# An Antibody Fv on the FDX-ACB Domain of a Bacterial Phenylalanine–tRNA Ligase

Target, the FDX-ACB domain of the phenylalanine–tRNA ligase beta subunit from *Anaplasma marginale*: HKYQPVKRDFAFVLDQGVQSQALVDVVGCIPGVAEVSVFDFYCGDNIPEGKVSIAVAVVMISKVGTMTESEIKDVSERIIALVAQKLGGELR

Starting antibody Fv, heavy chain then light chain: VH: EVHLQQSGPELVKPGASVKMSCKTSGYTSTNYDMHWMKQSHGKSLEWIGGIMISKGKPTYNQKFKVRATLTVGRSSSTAYMDLRSLTSEDSAVYYCVRDQHRRGYLIQVWGAGTTVTVSS VL: DIVLTQSPGSLTVSLGQRATISCRASESLELFGVNMLHWYQQKPGQSPKLLIYRASNLAFGIPARFNGSGSGTDFALTINPVEADDVATYFCQQALRSPSTFGGGTKLEIK

Modelled complex:
């Protein structure tokens, strides 16, 4: 039986030229991430010109047990850092 | 239930400034946007500006940027708009609007509006 | 700024009939397959209320007799059947580019 997955939502502000698939691909490569899906986006008011906010649902799972709060935090910080590094995205 | 409580009506002379408030009550999260809208009598709405509450930085419609200042008081859950150098064209109802984006829903709450009358 | 043109400016219908309000945008409102157009209802003496977001999604608590349709530059709000409680002015809003902009409004009356 699989261990219970952890689900977390993230929203990133990205250049409109960045495709949502690029966000999914970047996040999906992180160890501990099992699934990534886009479920919403927002643009216009309160978002800088030429940018979009893209929301993703991330399913995290451990191969060795139920994830601890520390492990969830570590994966989350990796997601945020890598999206910033690879795509110039900022957590909303 | 979230409610937005706006400050009362303002009657001012041309050239004056007004500072209006919008207090959030009820259950609140910190992940929402606040917007300010202008509606002149019998007309449509104009977006003045807004703040992503998590970031605290305002953004403005260029039309209003020189005369409007948006701030937040986080401890009081109150957003403010200071509008300066008023003319008769600024007579309107001003609304604060809270947008919260939650898993396929846009949850939107409007204040009742602050009426500003600029009389010469 | 993106210009939204609503038609008609006013509309009178009988109870139980269909009302259709048009909103045309000066440029496409589509981004990533999603149309960034919202519809609002404003009853006399009240603040606006969100009816439809992203062209076709019913806002929370809004009855199913309200329906949004269209894509790109052409959008419609349909009310079927019209009830007495629907007397109001209706606005479309584009949310694609800042500053967001609104249509001029359509006043719905019942004869």
């Amino acid at each position: 039986h699989k261990y219970q997955p952890v689900k977390r939502d993230f929203a990133f502000v990205l250049d409109q030229g960045v495709q949502s698939q690029a966000l999914v691909d970047v996040v999906g490569c992180i160890p501990g991430v099992a699934e990534v899906s886009v479920f919403d986006f927002y643009c216009g008011d309160n978002i800088p010109e030429g940018k979009v906010s893209i929301a993703v649902a991330v399913v995290m799972i451990s191969k060795v047990g139920t994830m601890t709060e520390s492990e969830i935090k570590d994966v989350s910080e990796r997601i945020i850092a890598l999206v910033a590094q690879k795509l110039g995205g900022e957590l909303r | 239930e979230v409610h937005l409580q706006q400050s009362g009506p303002e009657l001012v002379k041309p050239g004056a400034s007004v500072k209006m408030s919008c207090k959030t009550s009820g259950y609140t999260s910190t992940n929402y946007d606040m917007h300010w809208m202008k509606q002149s009598h019998g007309k449509s709405l104009e977006w003045i500006g807004g703040i992503m509450i998590s970031k605290g930085k305002p953004t403005y419609n260029q039309k209003f940027k020189v005369r409007a200042t948006l701030t937040v008081g986080r401890s009081s859950s109150t957003a403010y708009m200071d509008l300066r150098s008023l003319t008769s064209e600024d007579s309107a109802v001003y609304y604060c609007v809270r947008d919260q984006h939650r898993r396929g829903y846009l949850i939107q709450v409007w204040g009742a509006g602050t009426t500003v009358t600029v009389s010469s | 700024d993106i210009v939204l043109t609503q038609s008609p400016g006013s509309l009178t219908v009988s109870l139980g009939q269909r009302a259709t309000i048009s909103c045309r945008a000066s440029e496409s409102l589509e981004l990533f397959g999603v149309n960034m157009l919202h519809w609002y209802q404003q009853k006399p003496g009240q603040s606006p209320k969100l009816l439809i977001y992203r062209a076709s999604n019913l806002a929370f608590g809004i009855p199913a007799r309200f329906n949004g349709s269209g894509s790109g530059t052409d959008f419609a709000l349909t009310i079927n059947p019209v009830e007495a409680d629907d007397v109001a002015t209706y606005f479309c809003q584009q949310a694609l580019r800042s500053p967001s902009t609104f249509g001029g409004g359509t006043k719905l009356e019942i004869k």

## The site and the starting interface

The parent enzyme attaches phenylalanine to its tRNA; the sequence above may be only one domain of it. Binder residues carry the prefix H: or L: and are numbered sequentially along each chain; residues without a prefix belong to the target. Structures and outcomes alike were computed, and no binding was measured in the laboratory.

The site combined strand residues (D9, F39, D40, F41, Y42, V52, I54, A55) with loop residues (Q16 to V18, C43 to N46, E90, R92). It was therefore a greasy patch around F41 and V52, edged by acidic D9, D40, D45 and E90 and by basic R92.

In the starting design, charge pairs ringed the contact: H:D33 with R92, H:K55 with E90, H:R103 with D9 and L:R54 with D40. L:L31, L:F32 and L:V34 lay against F41. L:S98 and L:S100 hydrogen-bonded to D45, and H:T59 to N46. Each mutant below was compared with the parent, meaning the best design so far, which at first was the starting design.

## The heavy-chain loops and the edge of CDR-L1

The first mutant combined H:H35Y + H:G50Y + H:R103K + L:L31I. It ranked far lower, and the parent was kept. In the parent, H:H35 lay against D45 and N46, H:G50 came just within reach of N46, H:R103 paired with D9, and L:L31 rested on F41 and C43. The model found no reliable placement for the mutant, so no new contacts can be described. The bulk added at H:G50, where there had been no side chain, may have contributed, but the four substitutions were not separated.

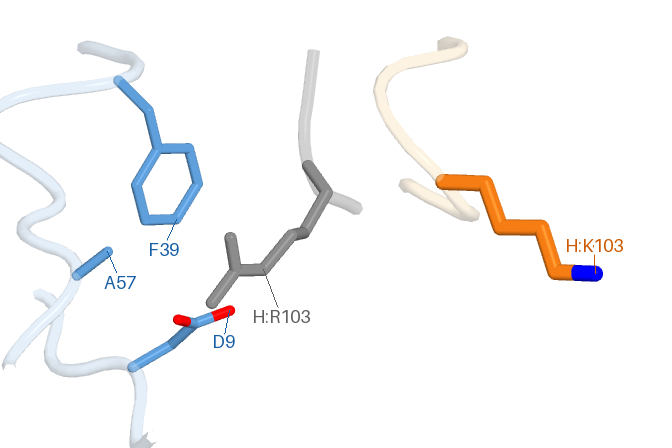
Close-up of H:R103K laid onto the parent's pose, with the old side chain gray, the new one orange, and target residues D9, F39 and A57 blue. Only one of the repeated predictions is pictured each time, with dashes for its possible hydrogen bonds; the text counts only contacts that most of the models share.

H:G104R + L:F32L was predicted to be strongly harmful, and the parent stayed. H:G104 had sat at the margin of F39 and D40, while L:F32 had covered F41 and V52. Again the complex could not be placed with confidence. The pair put a long, charged side chain where glycine had none and exchanged an aromatic ring for a smaller aliphatic group; this mutant alone cannot say which mattered.

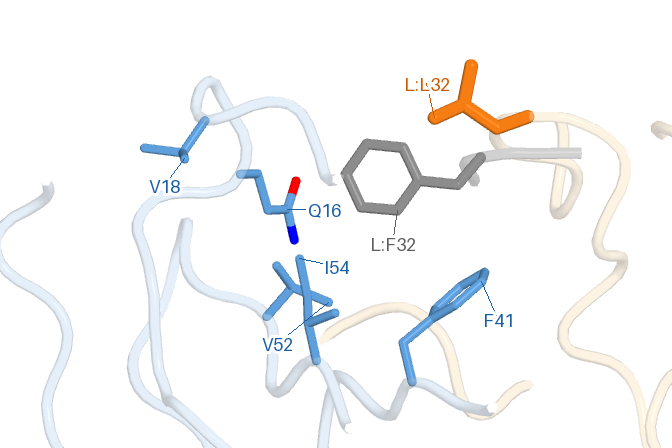
Close-up of L:F32L laid onto the parent's pose, with target residues Q16, V18, F41, V52 and I54.

## The tip of CDR-H3 and residue 32 of CDR-L1

With H:H101R + L:F32L, computed binding went up, and both substitutions were carried forward. H:H101 had hydrogen-bonded to D40; H:R101 formed a salt bridge with D40 and lay against Y42, though close to the like charge of R92. L:L32 kept F41 but gave up V52, while the neighboring L:L31 gained contact with Q16. Arginine's charge suits acidic D40, but histidine had already bonded there, so its share of the gain is uncertain. L:F32L, also present in the previous mutant, was evidently compatible with a well-placed complex.

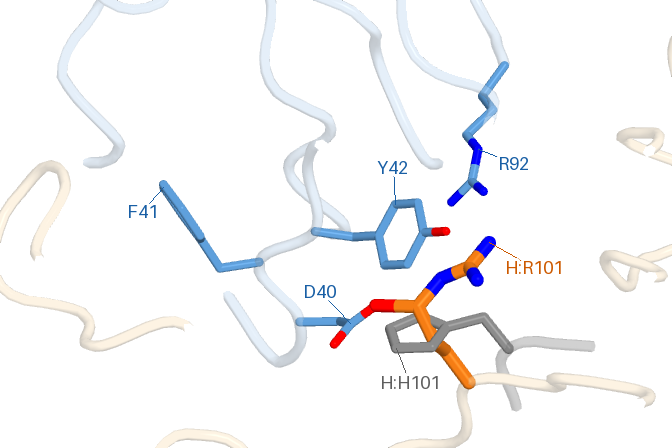
Close-up of H:H101R with target residues D40, F41, Y42 and R92.

L:L32M, made alone, was predicted to bind more tightly and became the new parent. Leucine had touched only F41 at this position. Methionine kept that contact and added Q16, G17 and V52, bridging the strand and the nearby loop. Its longer, still nonpolar side chain probably accounts for the wider reach.

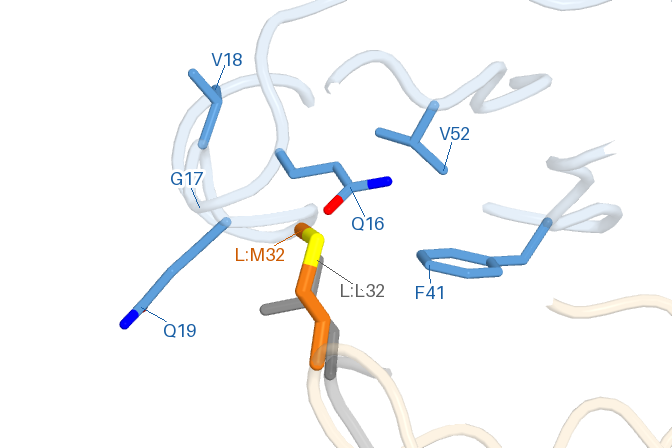
Close-up of L:L32M with target residues Q16, G17, V18, Q19, F41 and V52.

H:R101H returned the earlier residue to this new background. Predicted binding was essentially unchanged, and the parent, with arginine, was kept. Histidine lost the salt bridge with D40 and the contact with Y42, but it hydrogen-bonded to D40 and touched F39. Elsewhere, H:W47 gained a hydrogen bond to D45, while H:R103 lost its contacts with K7 and D9. Both residues offer D40 a polar partner, which may be why they came out level.

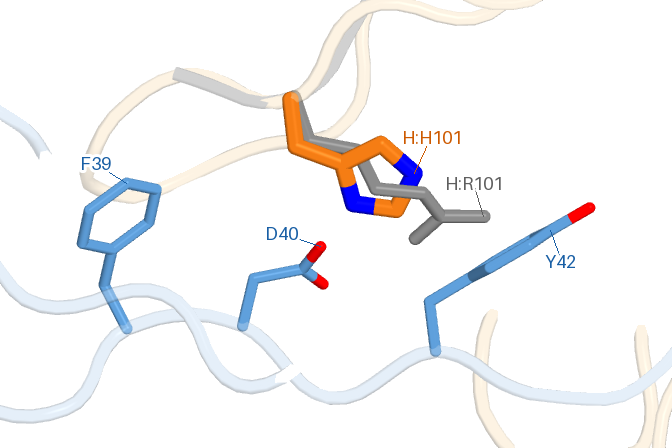
Close-up of H:R101H with target residues F39, D40 and Y42.

## CDR-L3 and CDR-H2 around D45 and N46

The mutant H:H35I + L:V34S + L:A95N + L:P99K had far weaker predicted binding, and none of it was kept. Some contacts actually grew: H:I35 settled on D45, L:N95 hydrogen-bonded to the backbone of C43 and, through its own backbone, to that of G44, and H:T59 gained a backbone hydrogen bond to N46. L:S34 still touched F41, and L:K99 found no lasting partner. Against this, L:S98 and L:S100 each lost a hydrogen bond to D45, and H:M52 left R92. The weakened polar grip on D45 probably hurt, though no single substitution can be blamed.

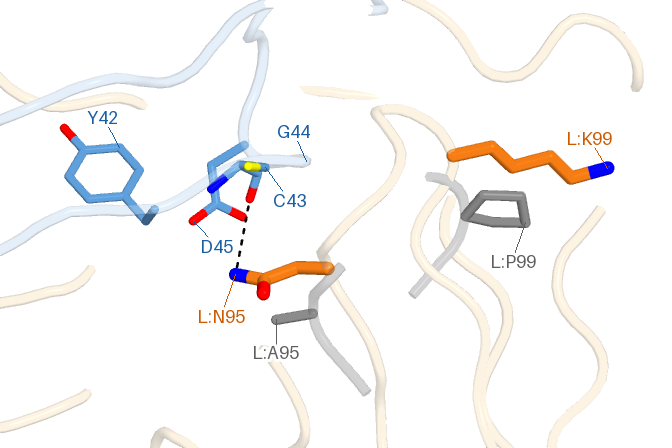
Close-up of L:A95N and L:P99K with target residues Y42, C43, G44 and D45.

H:T59Y, a single substitution in CDR-H2, ranked lower, and the parent stayed. H:T59 had hydrogen-bonded to N46. Tyrosine lay against both D45 and N46 but did not keep that bond, and H:R103 lost its salt bridge with D9 at a distance. It seems that a larger aromatic surface did not repay the lost polar contacts.

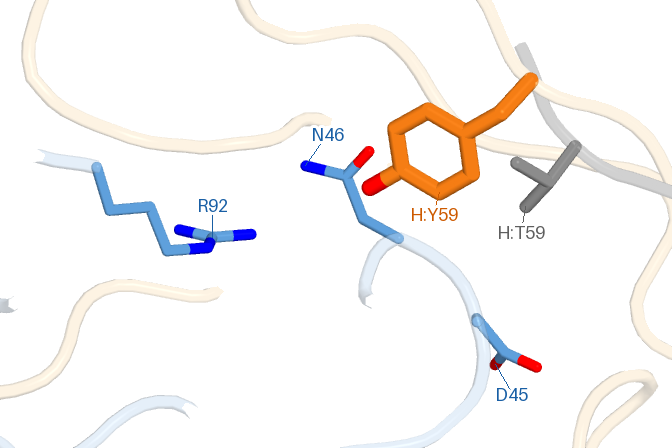
Close-up of H:T59Y with target residues D45, N46 and R92.

## CDR-H3 beside D9 and D40

H:R103G was predicted to be helpful and was carried forward. The arginine had paired with D9 and rested on F39, A57 and K7. Glycine could do none of this with a side chain, but its backbone hydrogen-bonded to R92. H:R101 swung from D40 and Y42 to D9, taking over the lost charge pair, and H:H35 gained contact with N46. Removing a positive charge from beside K7 may have helped, since D9 still had an arginine partner.

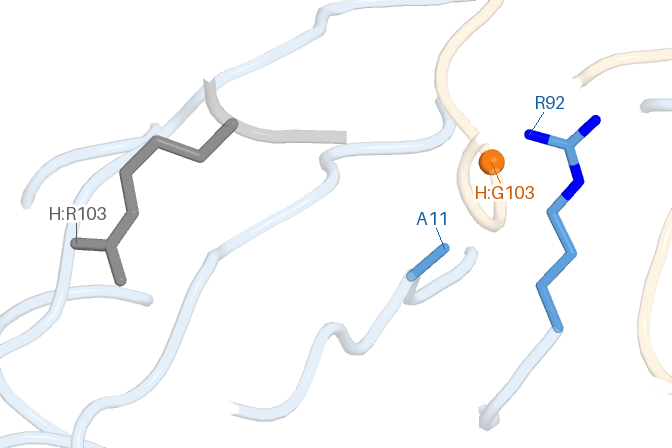
Close-up of H:R103G, the parent laid onto the mutant's pose, with target residues A11 and R92.

H:L106V left computed binding about where it was, so the parent was retained. Leucine had rested on D40; valine did the same and added a backbone hydrogen bond to it, while H:R102 lost its contact with D9. Both side chains are nonpolar and similar in size, which fits a harmless exchange.

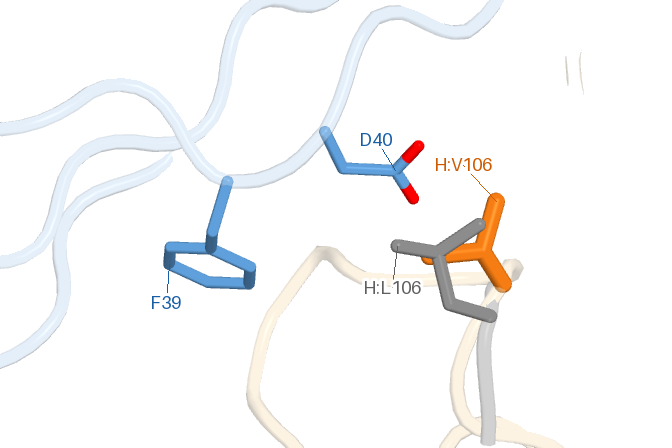
Close-up of H:L106V with target residues F39 and D40.

## The light-chain loops around C43, G44 and D45

L:A95G was predicted to bind far more weakly, and alanine was kept. L:A95 had only grazed C43 and G44, yet without its small side chain the model no longer placed the complex reliably. The contacts do not explain so large an effect.

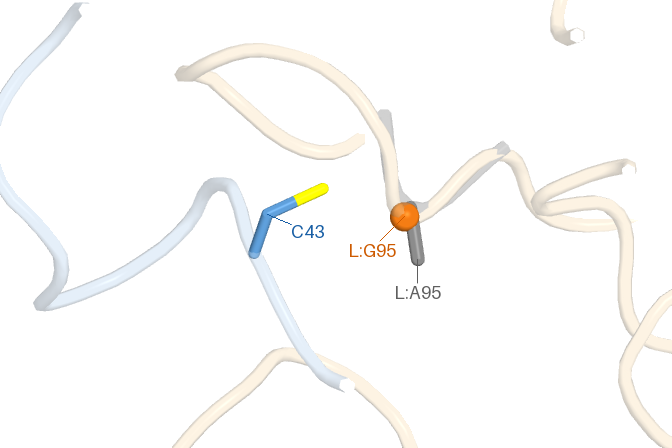
Close-up of L:A95G laid onto the parent's pose, with target residue C43.

The mutant H:D33T + L:L31V + L:R97K + L:S98W fell far below the parent in rank and was dropped. H:D33 had formed the salt bridge with R92, L:L31 had covered Q16 and F41, L:R97 had lain near G44, and L:S98 had touched G44 and hydrogen-bonded to D45. No dependable pose emerged. Threonine has no charge to offer R92, a likely cost, but three other substitutions came with it.

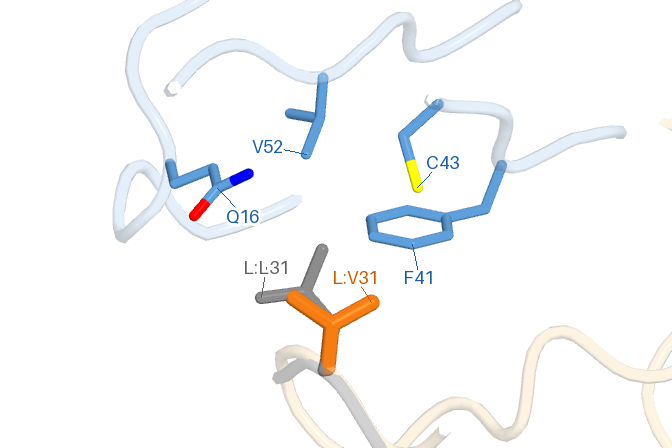
Close-up of L:L31V laid onto the parent's pose, with target residues Q16, F41, C43 and V52.

L:L31E + L:R54F + L:A95T + L:S100D was also predicted to be severely harmful, and the parent was unchanged. The substitutions touched the L:L31 contacts with Q16 and F41, the L:R54 salt bridge with D40, the edge of C43 and G44, and the hydrogen bonds of L:S100 to D45. The complex again had no trustworthy placement. Phenylalanine cannot replace arginine's charge opposite D40, which probably counted, but the shares cannot be divided.

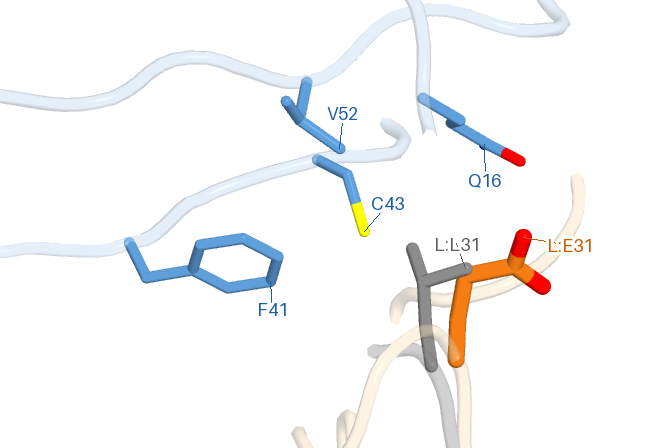
Close-up of L:L31E laid onto the parent's pose, with target residues Q16, F41, C43 and V52.

L:S98D, made alone, sharply lowered computed binding, and serine stayed. L:S98 had rested on G44 and hydrogen-bonded to D45. With aspartate, the interface could not be modelled with confidence. A small neutral side chain had become a larger, charged one, and that change probably fits poorly here.

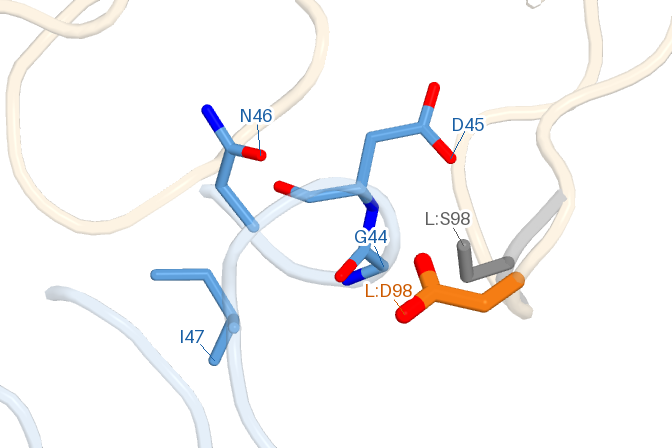
Close-up of L:S98D laid onto the parent's pose, with target residues G44, D45, N46 and I47.

L:S98K, with the opposite charge, was likewise predicted to bind far more weakly, and it too was set aside. This time the complex was placed: lysine lay against D45 but lost serine's hydrogen bond and its contact with G44, while H:H35 gained a hydrogen bond to Y42. Since a positive charge beside D45 did not rescue binding in the model, repulsion cannot be the whole story at this position; side-chain size is the likelier common factor.

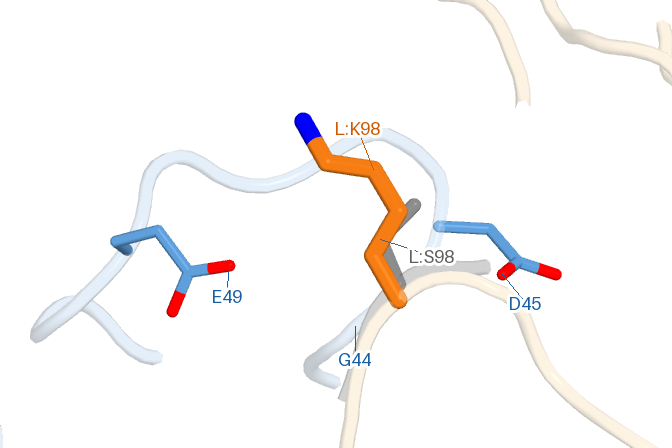
Close-up of L:S98K with target residues G44, D45 and E49.

## The F41–C43 strand and the base of CDR-H3

The mutant H:G56A + H:Y105Q + L:M36F + L:A95V was predicted to bind more tightly, and all four substitutions entered the parent. L:F36 kept the old contacts with F41 and C43 and added Y42, a natural match between aromatic side chains. H:Q105 gave up tyrosine's backbone hydrogen bond to D40, its contact with Y42 and its hydrogen bond to R92, leaving only a light touch on F39. H:A56 had no lasting contact, and L:V95 stayed at the edge of C43 and G44. H:R101 moved back from D9 to D40, and H:H35 gained a hydrogen bond to Y42. The gain belongs to the group.

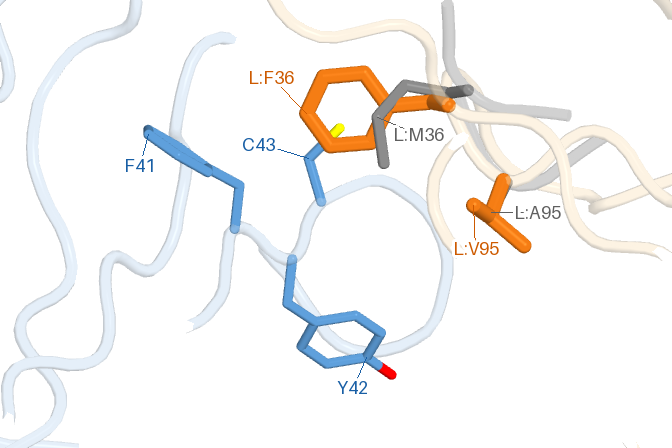
Close-up of L:M36F and L:A95V with target residues F41, Y42 and C43.

H:R102I ranked lower than this parent and was not kept. Arginine had only skimmed D9; isoleucine did the same and also brushed F39. Contacts so similar give no clear reason for the loss.

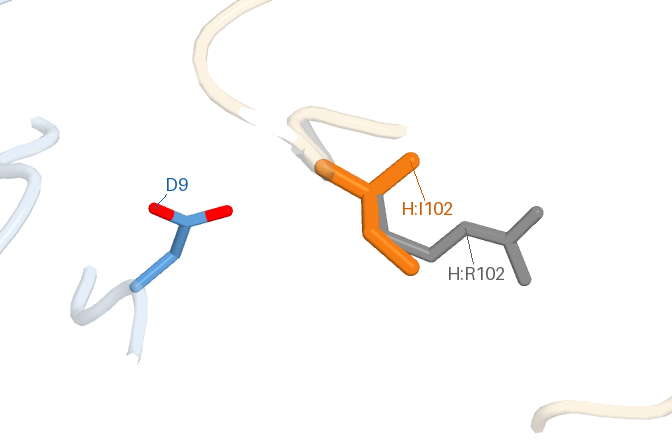
Close-up of H:R102I with target residue D9.

H:R102L + L:V95A was predicted to be harmless, with no real change in rank, and the parent stayed. H:L102 still grazed D9, and L:A95 kept valine's slight contacts with C43 and G44. Leucine is as uncharged as isoleucine, so lost charge alone does not account for the previous result, although the second substitution clouds the comparison.

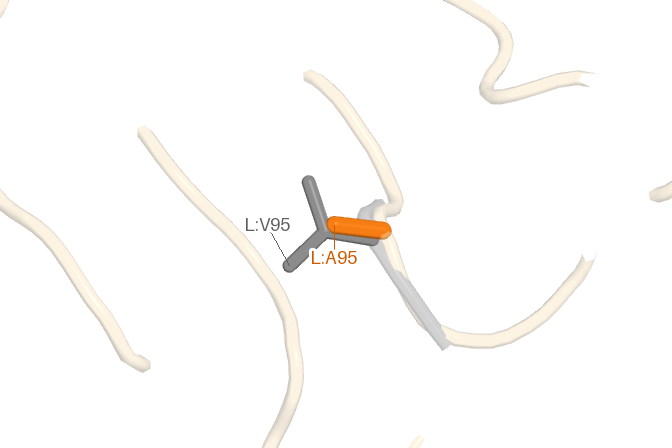
Close-up of L:V95A, with no target residue close enough to be drawn.

H:G104R, now made alone, was predicted to bind far more weakly, and glycine was retained. The arginine lay against F39, and L:M32 gained F41 and I54. In exchange, the backbone hydrogen bonds of H:104 and H:G103 to D9 disappeared, H:R101 left Y42, and L:R54 lost its hydrogen bond to the backbone of F39. A large side chain probably does not fit where glycine brings the loop close to D9.

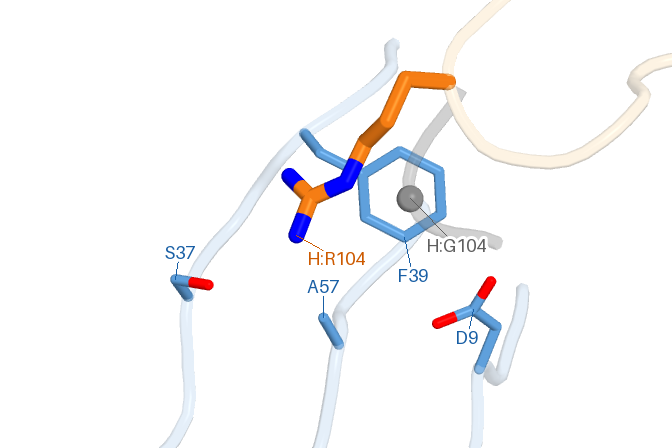
Close-up of H:G104R with target residues D9, S37, F39 and A57.

## The assembled interface

The overall best was the parent carrying H:G56A, H:H101R, H:R103G, H:Y105Q, L:F32M, L:M36F and L:A95V, which ranked far higher than the starting design.

Final antibody Fv, heavy chain then light chain: VH: EVHLQQSGPELVKPGASVKMSCKTSGYTSTNYDMHWMKQSHGKSLEWIGGIMISKAKPTYNQKFKVRATLTVGRSSSTAYMDLRSLTSEDSAVYYCVRDQRRGGQLIQVWGAGTTVTVSS VL: DIVLTQSPGSLTVSLGQRATISCRASESLELMGVNFLHWYQQKPGQSPKLLIYRASNLAFGIPARFNGSGSGTDFALTINPVEADDVATYFCQQVLRSPSTFGGGTKLEIK

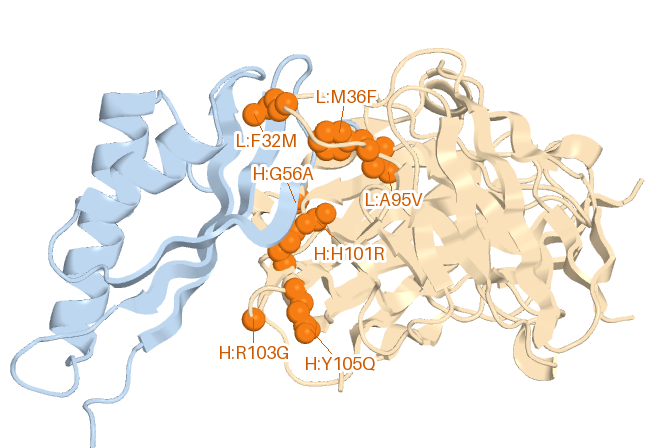
The whole final complex, with the target pale blue, the binder pale orange, and side chains that differ from the start shown as orange spheres.

## What this target wants from a binder

The predictions favor charges placed to match the rim. In the final model, H:D33 met R92, H:K55 met E90, and H:R101 and L:R54 both met D40. H:K55 was never varied, and H:D33 and L:R54 changed only within losing groups, so their individual worth is inferred. At H:101, histidine and arginine came out level when exchanged alone.

For the greasy center, the predictions favor nonpolar side chains with reach. Methionine at L:32 outranked leucine by itself, covering Q16, G17 and V52. Phenylalanine at L:36 suited F41, Y42 and C43, though it arrived with other substitutions.

Around D45 and N46, they favor small polar residues. Serine at L:98 should be kept: aspartate and lysine each failed alone, and tryptophan failed within a group. Threonine at H:59 was preferred to tyrosine. L:95 tolerated alanine or valine, but glycine was strongly disfavored.

Beside D9, the predictions favor a slim CDR-H3 that can use its backbone. Glycine at H:103 improved on arginine, and arginine at H:104 is best avoided. H:102 remains unsettled, with isoleucine predicted to be worse and leucine, in company, neutral. All of this describes what the model prefers; whether any of these antibodies truly binds is unknown.